# Shaping a minibinder for a DUF4258 protein

The starting design is a 93-residue minibinder that lays a short strand alongside a strand of its target and rests two helices on the neighboring surface. The target is a DUF4258 domain-containing protein from Caldicellulosiruptor, possibly just one domain of it.

Target: MNIRITWHAIKRYKERIEKCSDDEAANSIMKIVFLGEIIAQKKKGAYIEKLIRKNDAVIVAYEYECNNVIVVSVLRAEYEGWWKKQASS

Starting design: EIEFTAAQAFLFMADIIVEAAGNPKRRDRLIKKVFDLLEKLIKENKGSKEAKQLYKAYERIEKYTKEKDYDKIKKELYLVAELVIRIERKKKQ

This is the structural model for those sequences.
Amino acid sequence: MNIRITWHAIKRYKERIEKCSDDEAANSIMKIVFLGEIIAQKKKGAYIEKLIRKNDAVIVAYEYECNNVIVVSVLRAEYEGWWKKQASS
Amino acid sequence: EIEFTAAQAFLFMADIIVEAAGNPKRRDRLIKKVFDLLEKLIKENKGSKEAKQLYKAYERIEKYTKEKDYDKIKKELYLVAELVIRIERKKKQ
């Protein structure tokens, strides 16, 4: 199992969820990966795109090879209608 | 990017399991992830000393889950992380 958090996702967390250090953002994103609720998922070739929510934050994660995870973006949960319609990172 | 290895993931889960125990949905999700990862590691390392020790840790975590003893689960996750480190070192040889 390998979990990768892109600098883009870190930047989005700090912009959209709360102002914090890079390390604090990474820790919060990790809590969403392990404690968050999967609210949507879609197969995209070799990846499963998952939207995972904890409190006001939704991460966009790609799973591949069973247990490898890449977190590519972060959204505010209150924008649910917009990002459900777009279904993109 | 920031990367977390499998051993680091188990250490992270150990750090948050007692906190997570206060929320049934979060707790159950975390414990399910622990079991899913252990099952995969045991299968991938079938026949090794580490897989046998991981299976025993799996059984103890099952017991402690029924007992709701999250401090003991935390201790087991640290042991699991150590076993995963040994597995990862063997793969580098």
């Amino acid at each position: 199992m390998n979990i990768r958090i892109t600098w883009h996702a870190i930047k989005r967390y700090k912009e959209r969820i709360e102002k914090c250090s890079d390390d604090e953002a990474a820790n919060s994103i990790m809590k969403i990966v392990f404690l968050g609720e999967i609210i949507a998922q879609k197969k995209k070739g070799a990846y499963i795109e998952k939207l995972i929510r904890k409190n006001d934050a939704v991460i966009v994660a790609y799973e591949y090879e069973c247990n490898n995870v890449i977190v590519v973006s972060v959204l505010r949960a209150e924008y649910e209608g917009w990002w459900k319609k777009q279904a993109s990172s | 990017e920031i990367e977390f290895t499998a051993a680091q993931a188990f250490l992270f889960m150990a750090d948050i399991i007692v906190e997570a125990a206060g929320n049934p949905k979060r707790r159950d999700r975390l414990i399910k992830k622990v079991f899913d990862l252990l099952e995969k590691l045991i299968k991938e390392n079938k026949g090794s000393k580490e897989a046998k020790q991981l299976y025993k840790a799996y059984e103890r975590i099952e017991k402690y889950t029924k007992e709701k003893d999250y401090d003991k689960i935390k201790k087991e996750l640290y042991l699991v992380a150590e076993l995963v480190i040994r597995i990862e070192r063997k793969k580098k040889q």

All structures and changes in binding described here are predicted, not measured. Each trial mutates the working design, the best one so far, and only improvements are carried forward.

## The first helix and the paired strand

The binder's F12 lies against M30, K31 and F34 on a target helix. What does F to L at position 12 do? Computed binding goes down sharply, and the binder can no longer be placed reliably. Leucine is hydrophobic too, but probably covers this patch less well than a flat ring.

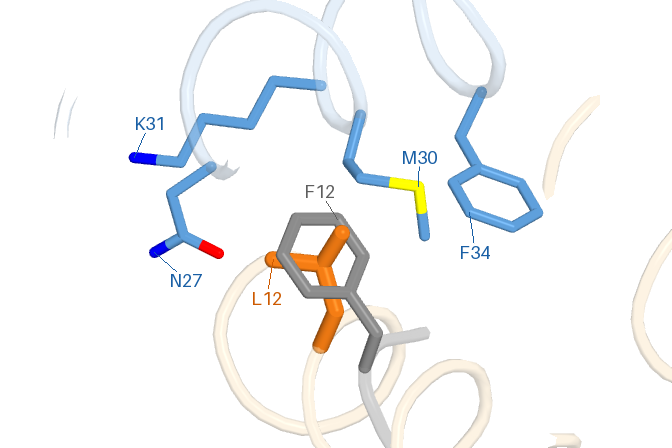
F to L at position 12, with the old side chain gray, the new one orange, and target residues N27, M30, K31 and F34 blue. The close-ups each come from a single predicted structure, whose polar contacts are dashed; some don't hold up in repeat predictions, and the text doesn't count them.

On the binder's strand, F4 pairs its backbone with target I3 and touches target I5 and M30. How does F to N at position 4 fare? It is expected to reduce affinity greatly, leaving no dependable bound arrangement. A small polar amide likely leaves those hydrophobic neighbors uncovered.

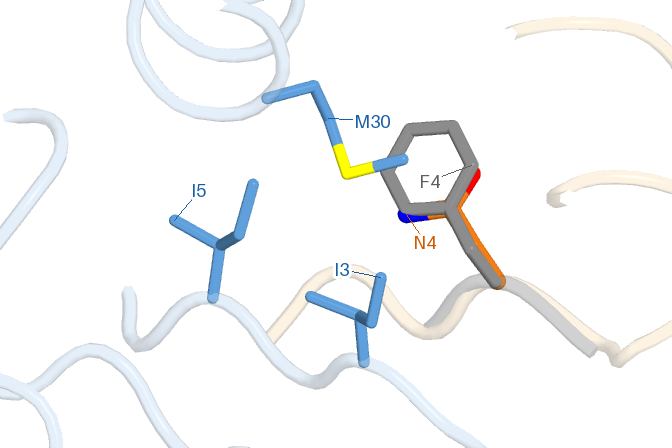
F to N at position 4, beside target I3, I5 and M30.

What about F to Y at position 12, adding a hydroxyl to the ring facing target M30, K31 and F34? This is expected to be a far weaker binder, and its placement becomes uncertain. The site may lack room or a hydrogen-bond partner for the hydroxyl.

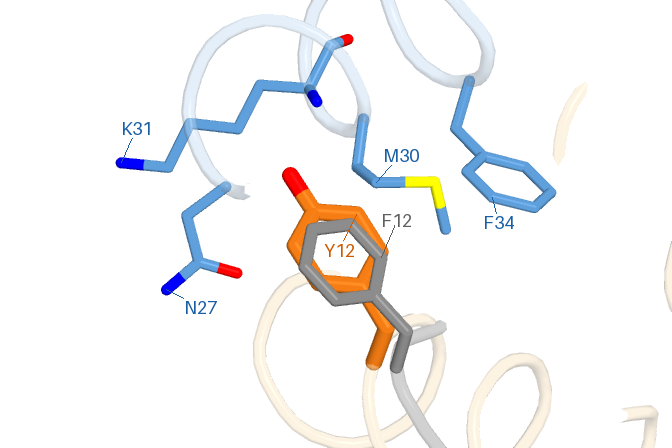
F to Y at position 12, near target M30, K31 and F34.

The binder's E1 forms a salt bridge with target R4. What follows from E to N at position 1? Computed binding stays about level, so the mutation is not kept. Asparagine still touches R4, but the bridge is gone, as is binder E3's hydrogen bond to target N2. Neither appears essential.

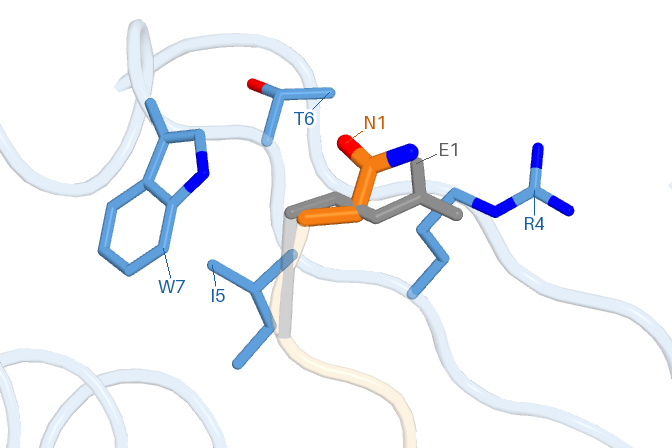
E to N at position 1, near target R4 and W7.

## Across the strand and both helices

Binder E3 hydrogen-bonds to target N2 and touches R4; binder R26 meets target L35, K54 and N55; binder L37 touches target M1 and N67. What happens with E to N at position 3, R to K at position 26 and L to M at position 37? The combination is expected to hurt. Hydrogen bonds to N2 and N55 and the contact with N67 disappear, while lysine keeps a positive charge near K54. These losses may contribute, but no single mutation can be blamed.

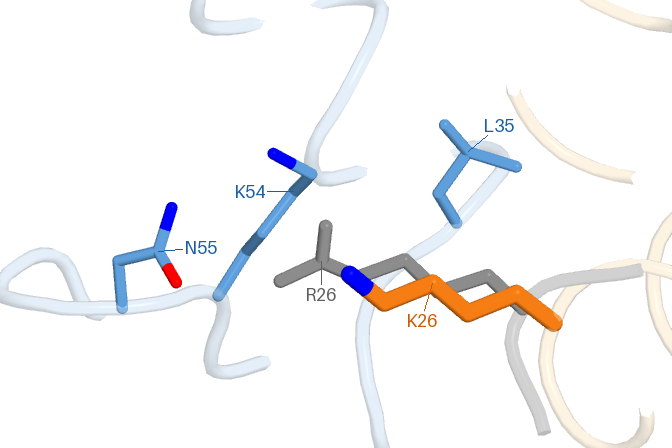
R to K at position 26, beside target L35, K54 and N55.

How does F to M at position 12 suit the patch of target M30, K31 and F34? It is computed to be strongly unfavorable, with no reliable bound position. Taken with leucine and tyrosine, this suggests that the patch favors phenylalanine's particular shape and nonpolar edge.

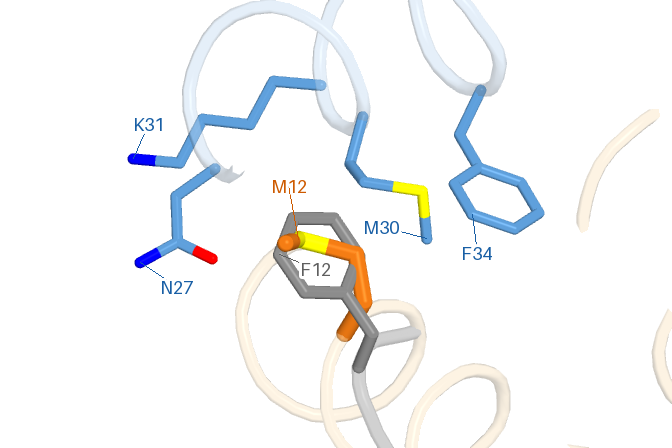
F to M at position 12, near target M30, K31 and F34.

From the binder's second helix, R29 hydrogen-bonds to the backbone of target G36. What is the effect of R to Y at position 29? It is expected to hurt badly, and how the chains meet becomes unclear. A rigid ring probably cannot reach that backbone as the long, flexible arginine does.

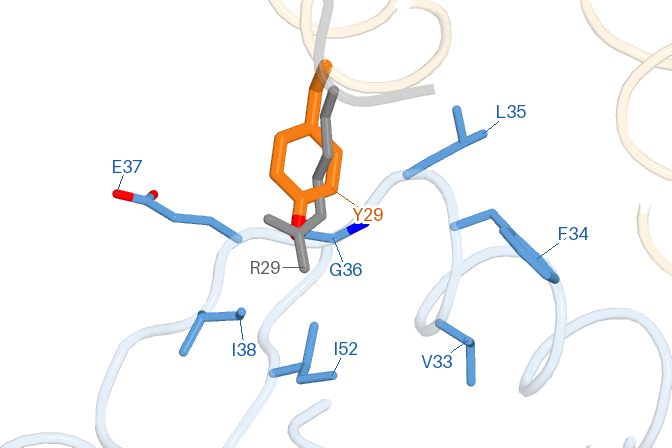
R to Y at position 29, near target L35, G36 and E37.

Binder E3 meets target N2 and R4, binder A9 touches target M1, and binder L37 touches target M1 and N67. What comes of E to Q at position 3, A to K at position 9 and L to V at position 37? Computed binding falls steeply, and no clear complex emerges. Lysine might crowd M1, or valine might fall short of it, but their effects cannot be separated.

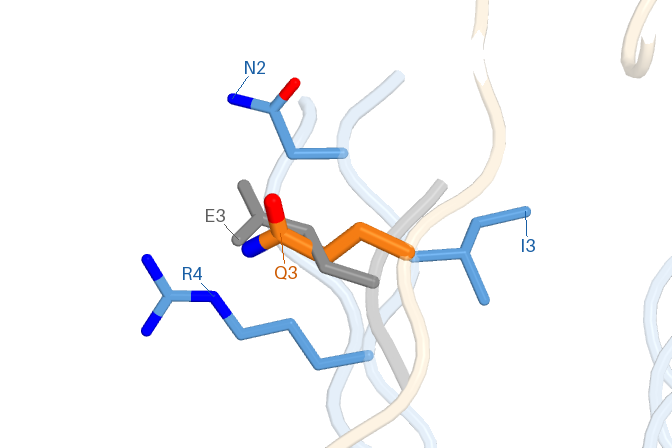
E to Q at position 3, beside target N2, I3 and R4.

## Around the target's N-terminus

Early in the binder's first helix, A6 touches target M1 and shares a backbone hydrogen bond with it. What does A to P at position 6 bring? It is expected to enhance affinity and enters the working design. Proline has no backbone NH and gives up the hydrogen bond, but it stays against M1, and binder F12 now also reaches target N27. The ring may help by stiffening the start of the helix.

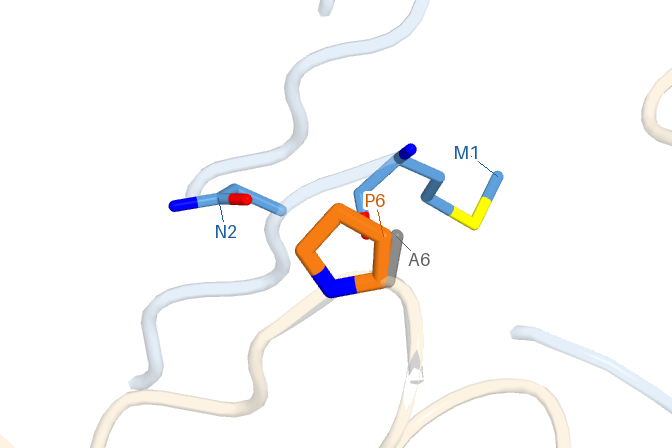
A to P at position 6, beside target M1 and N2.

Binder P6 now rests on target M1, binder E19 forms a salt bridge with target K31, and binder K33 lies on target F34. How do P to Q at position 6, E to D at position 19 and K to Y at position 33 fare together? The result is expected to be a weaker binder. Glutamine hydrogen-bonds to M1's backbone and tyrosine touches M1 and F34, but the shorter aspartate loses K31, and binder R26 loses its bond to target N55. The broken bridge is one possible cause among several.

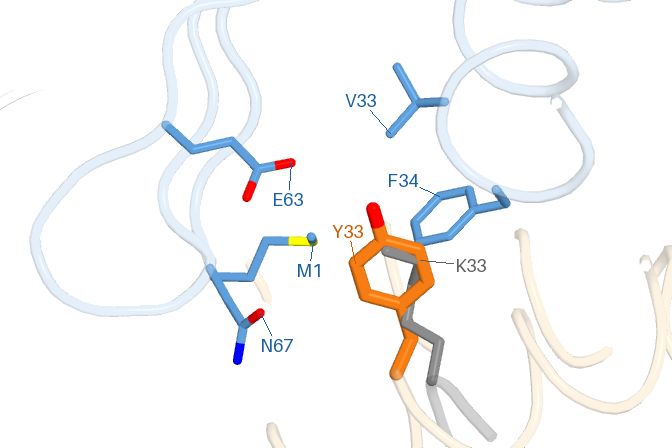
K to Y at position 33, near target M1, V33 and F34.

What if the proline on target M1 is replaced alone, by P to E at position 6? Computed binding is essentially unchanged, and proline stays. Glutamate makes hydrogen bonds with target M1 and N2, while binder E3 loses its own to N2. The new bonds may merely offset the loss of proline's rigidity.

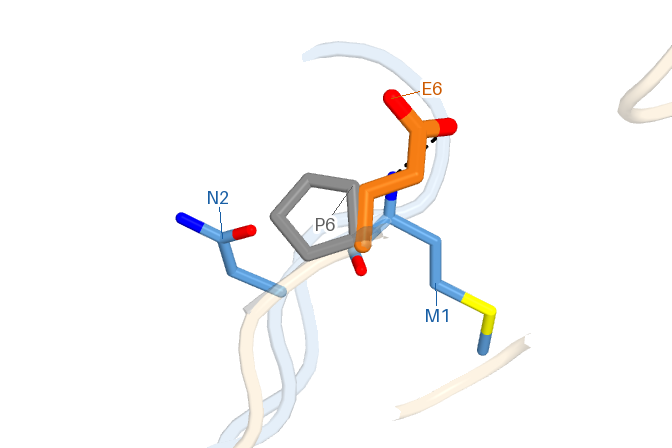
P to E at position 6, beside target M1 and N2.

Binder F4 started out against target I5 and M30. How does F to Y at position 4 turn out? Computed binding goes up, and tyrosine joins the working design. It keeps the backbone pairing with target I3 and the contact with M30, though not with I5. The contacts do not explain the gain, but this site seems to accept a polar group when the ring remains.

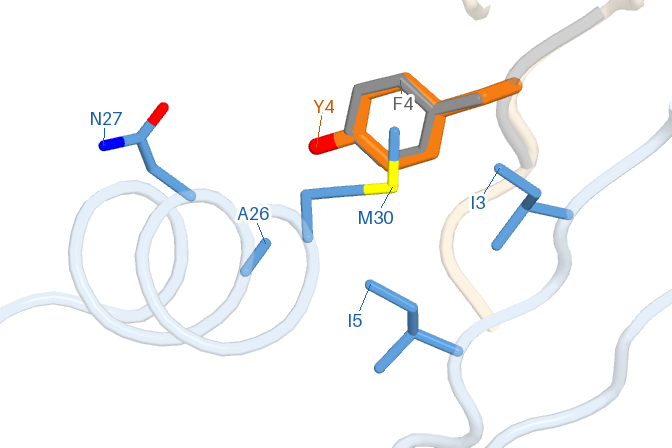
F to Y at position 4, near target I3, I5, N27 and M30.

## Along the second helix

In the working design, binder K33 touches target M1 and F34. What does K to Y at position 33 do by itself? It is expected to reduce affinity greatly. Tyrosine touches only F34, while binder R26 loses target K54 and N55, and binder R29 loses a hydrogen bond to the backbone of target L35. The bulky ring may shift the helix away from these partners.

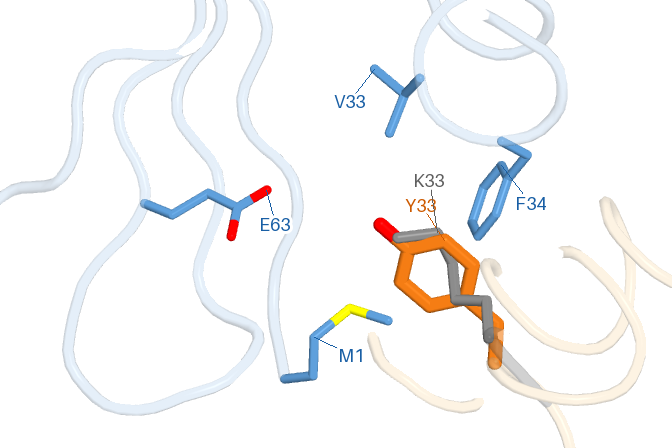
K to Y at position 33, beside target M1, V33, F34 and E63.

Binder R29 hydrogen-bonds to the backbone of target L35 and G36 and lies against G36 and E37. What follows from R to E at position 29? The mutation is computed to be unfavorable. Glutamate finds no lasting partner, and binder R26 moves from target K54 and N55 toward E37. A carboxylate cannot donate hydrogen bonds to backbone carbonyls, and E37 may repel it.

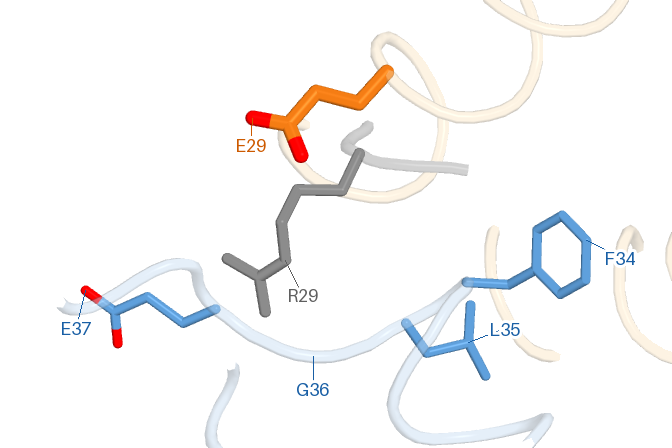
R to E at position 29, near target L35, G36 and E37.

How does the neutral option, R to N at position 29, fare against the same stretch of target backbone? It is expected to hurt. Asparagine makes no stable contact, and a new salt bridge between binder K25 and target E37 does not compensate. Asparagine can donate hydrogen bonds, so arginine's reach, and perhaps its charge, seems to matter too.

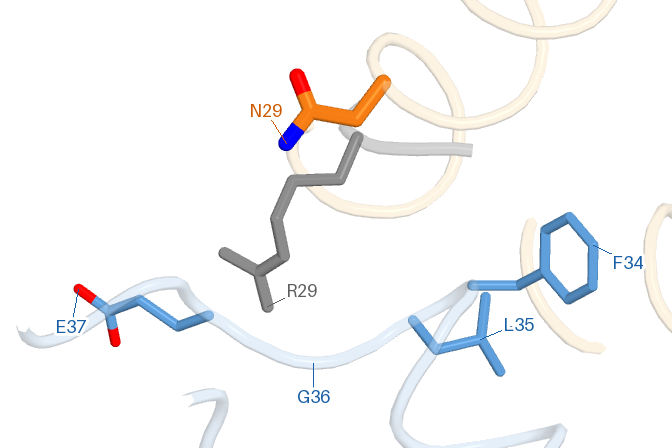
R to N at position 29, near target L35, G36 and E37.

Binder E1 pairs with target R4; binder R26 touches target L35, bonds to N55 and sits near the positive K54; binder K33 touches target M1 and F34. What comes of E to N at position 1, R to E at position 26 and K to N at position 33? This is expected to be a stronger binder, and all three are kept. Binder E26 forms a salt bridge with K54, binder N33 hydrogen-bonds to F34's backbone, and binder N1 still touches R4. Turning repulsion into attraction plausibly helps. The position 1 mutation made little difference alone earlier, but the other two cannot be told apart.

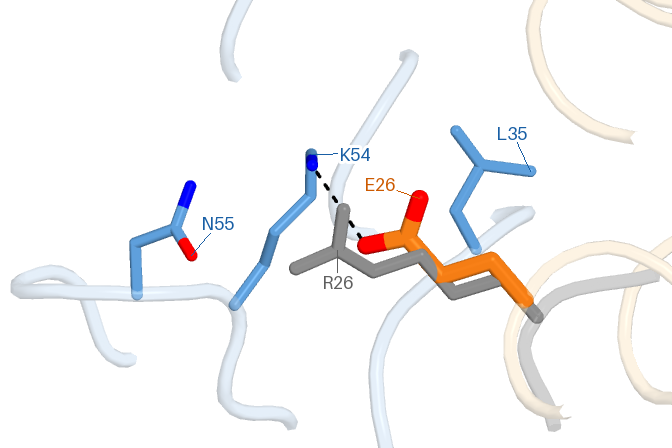
R to E at position 26, beside target L35, K54 and N55.

## The whole interface

The best design carries E to N at position 1, F to Y at position 4, A to P at position 6, R to E at position 26 and K to N at position 33. It is expected to be a far stronger binder than the start, and its interface is predicted with confidence.

Final design: NIEYTPAQAFLFMADIIVEAAGNPKERDRLIKNVFDLLEKLIKENKGSKEAKQLYKAYERIEKYTKEKDYDKIKKELYLVAELVIRIERKKKQ

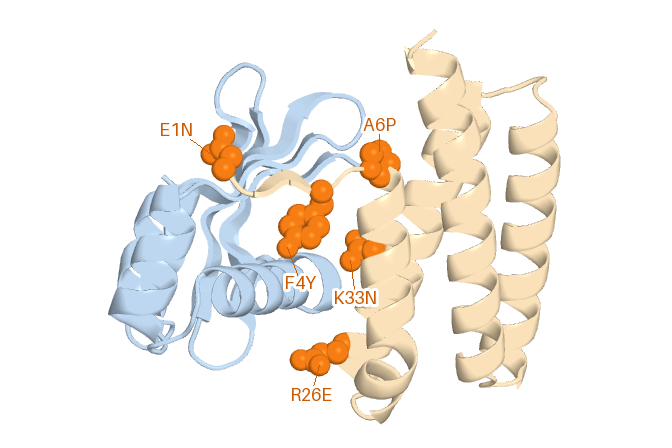
The final complex, with the target pale blue, the binder pale orange and the side chains that differ from the start as orange spheres.

The predictions favor a binder that pairs its strand with target I3 and I5 and covers the hydrophobic surface of target M30, F34 and L35. That calls for phenylalanine at binder position 12 and an aromatic ring, preferably tyrosine, at position 4. Proline suits position 6, with glutamate about as good, and position 1 needs no charge. On the second helix, they favor arginine at position 29 to reach the target's backbone and, as a combination, glutamate at 26 facing target K54 with a small amide at 33.

They argue against leucine, methionine or tyrosine at binder position 12, asparagine at 4, tyrosine at 33, and tyrosine, glutamate or asparagine at 29.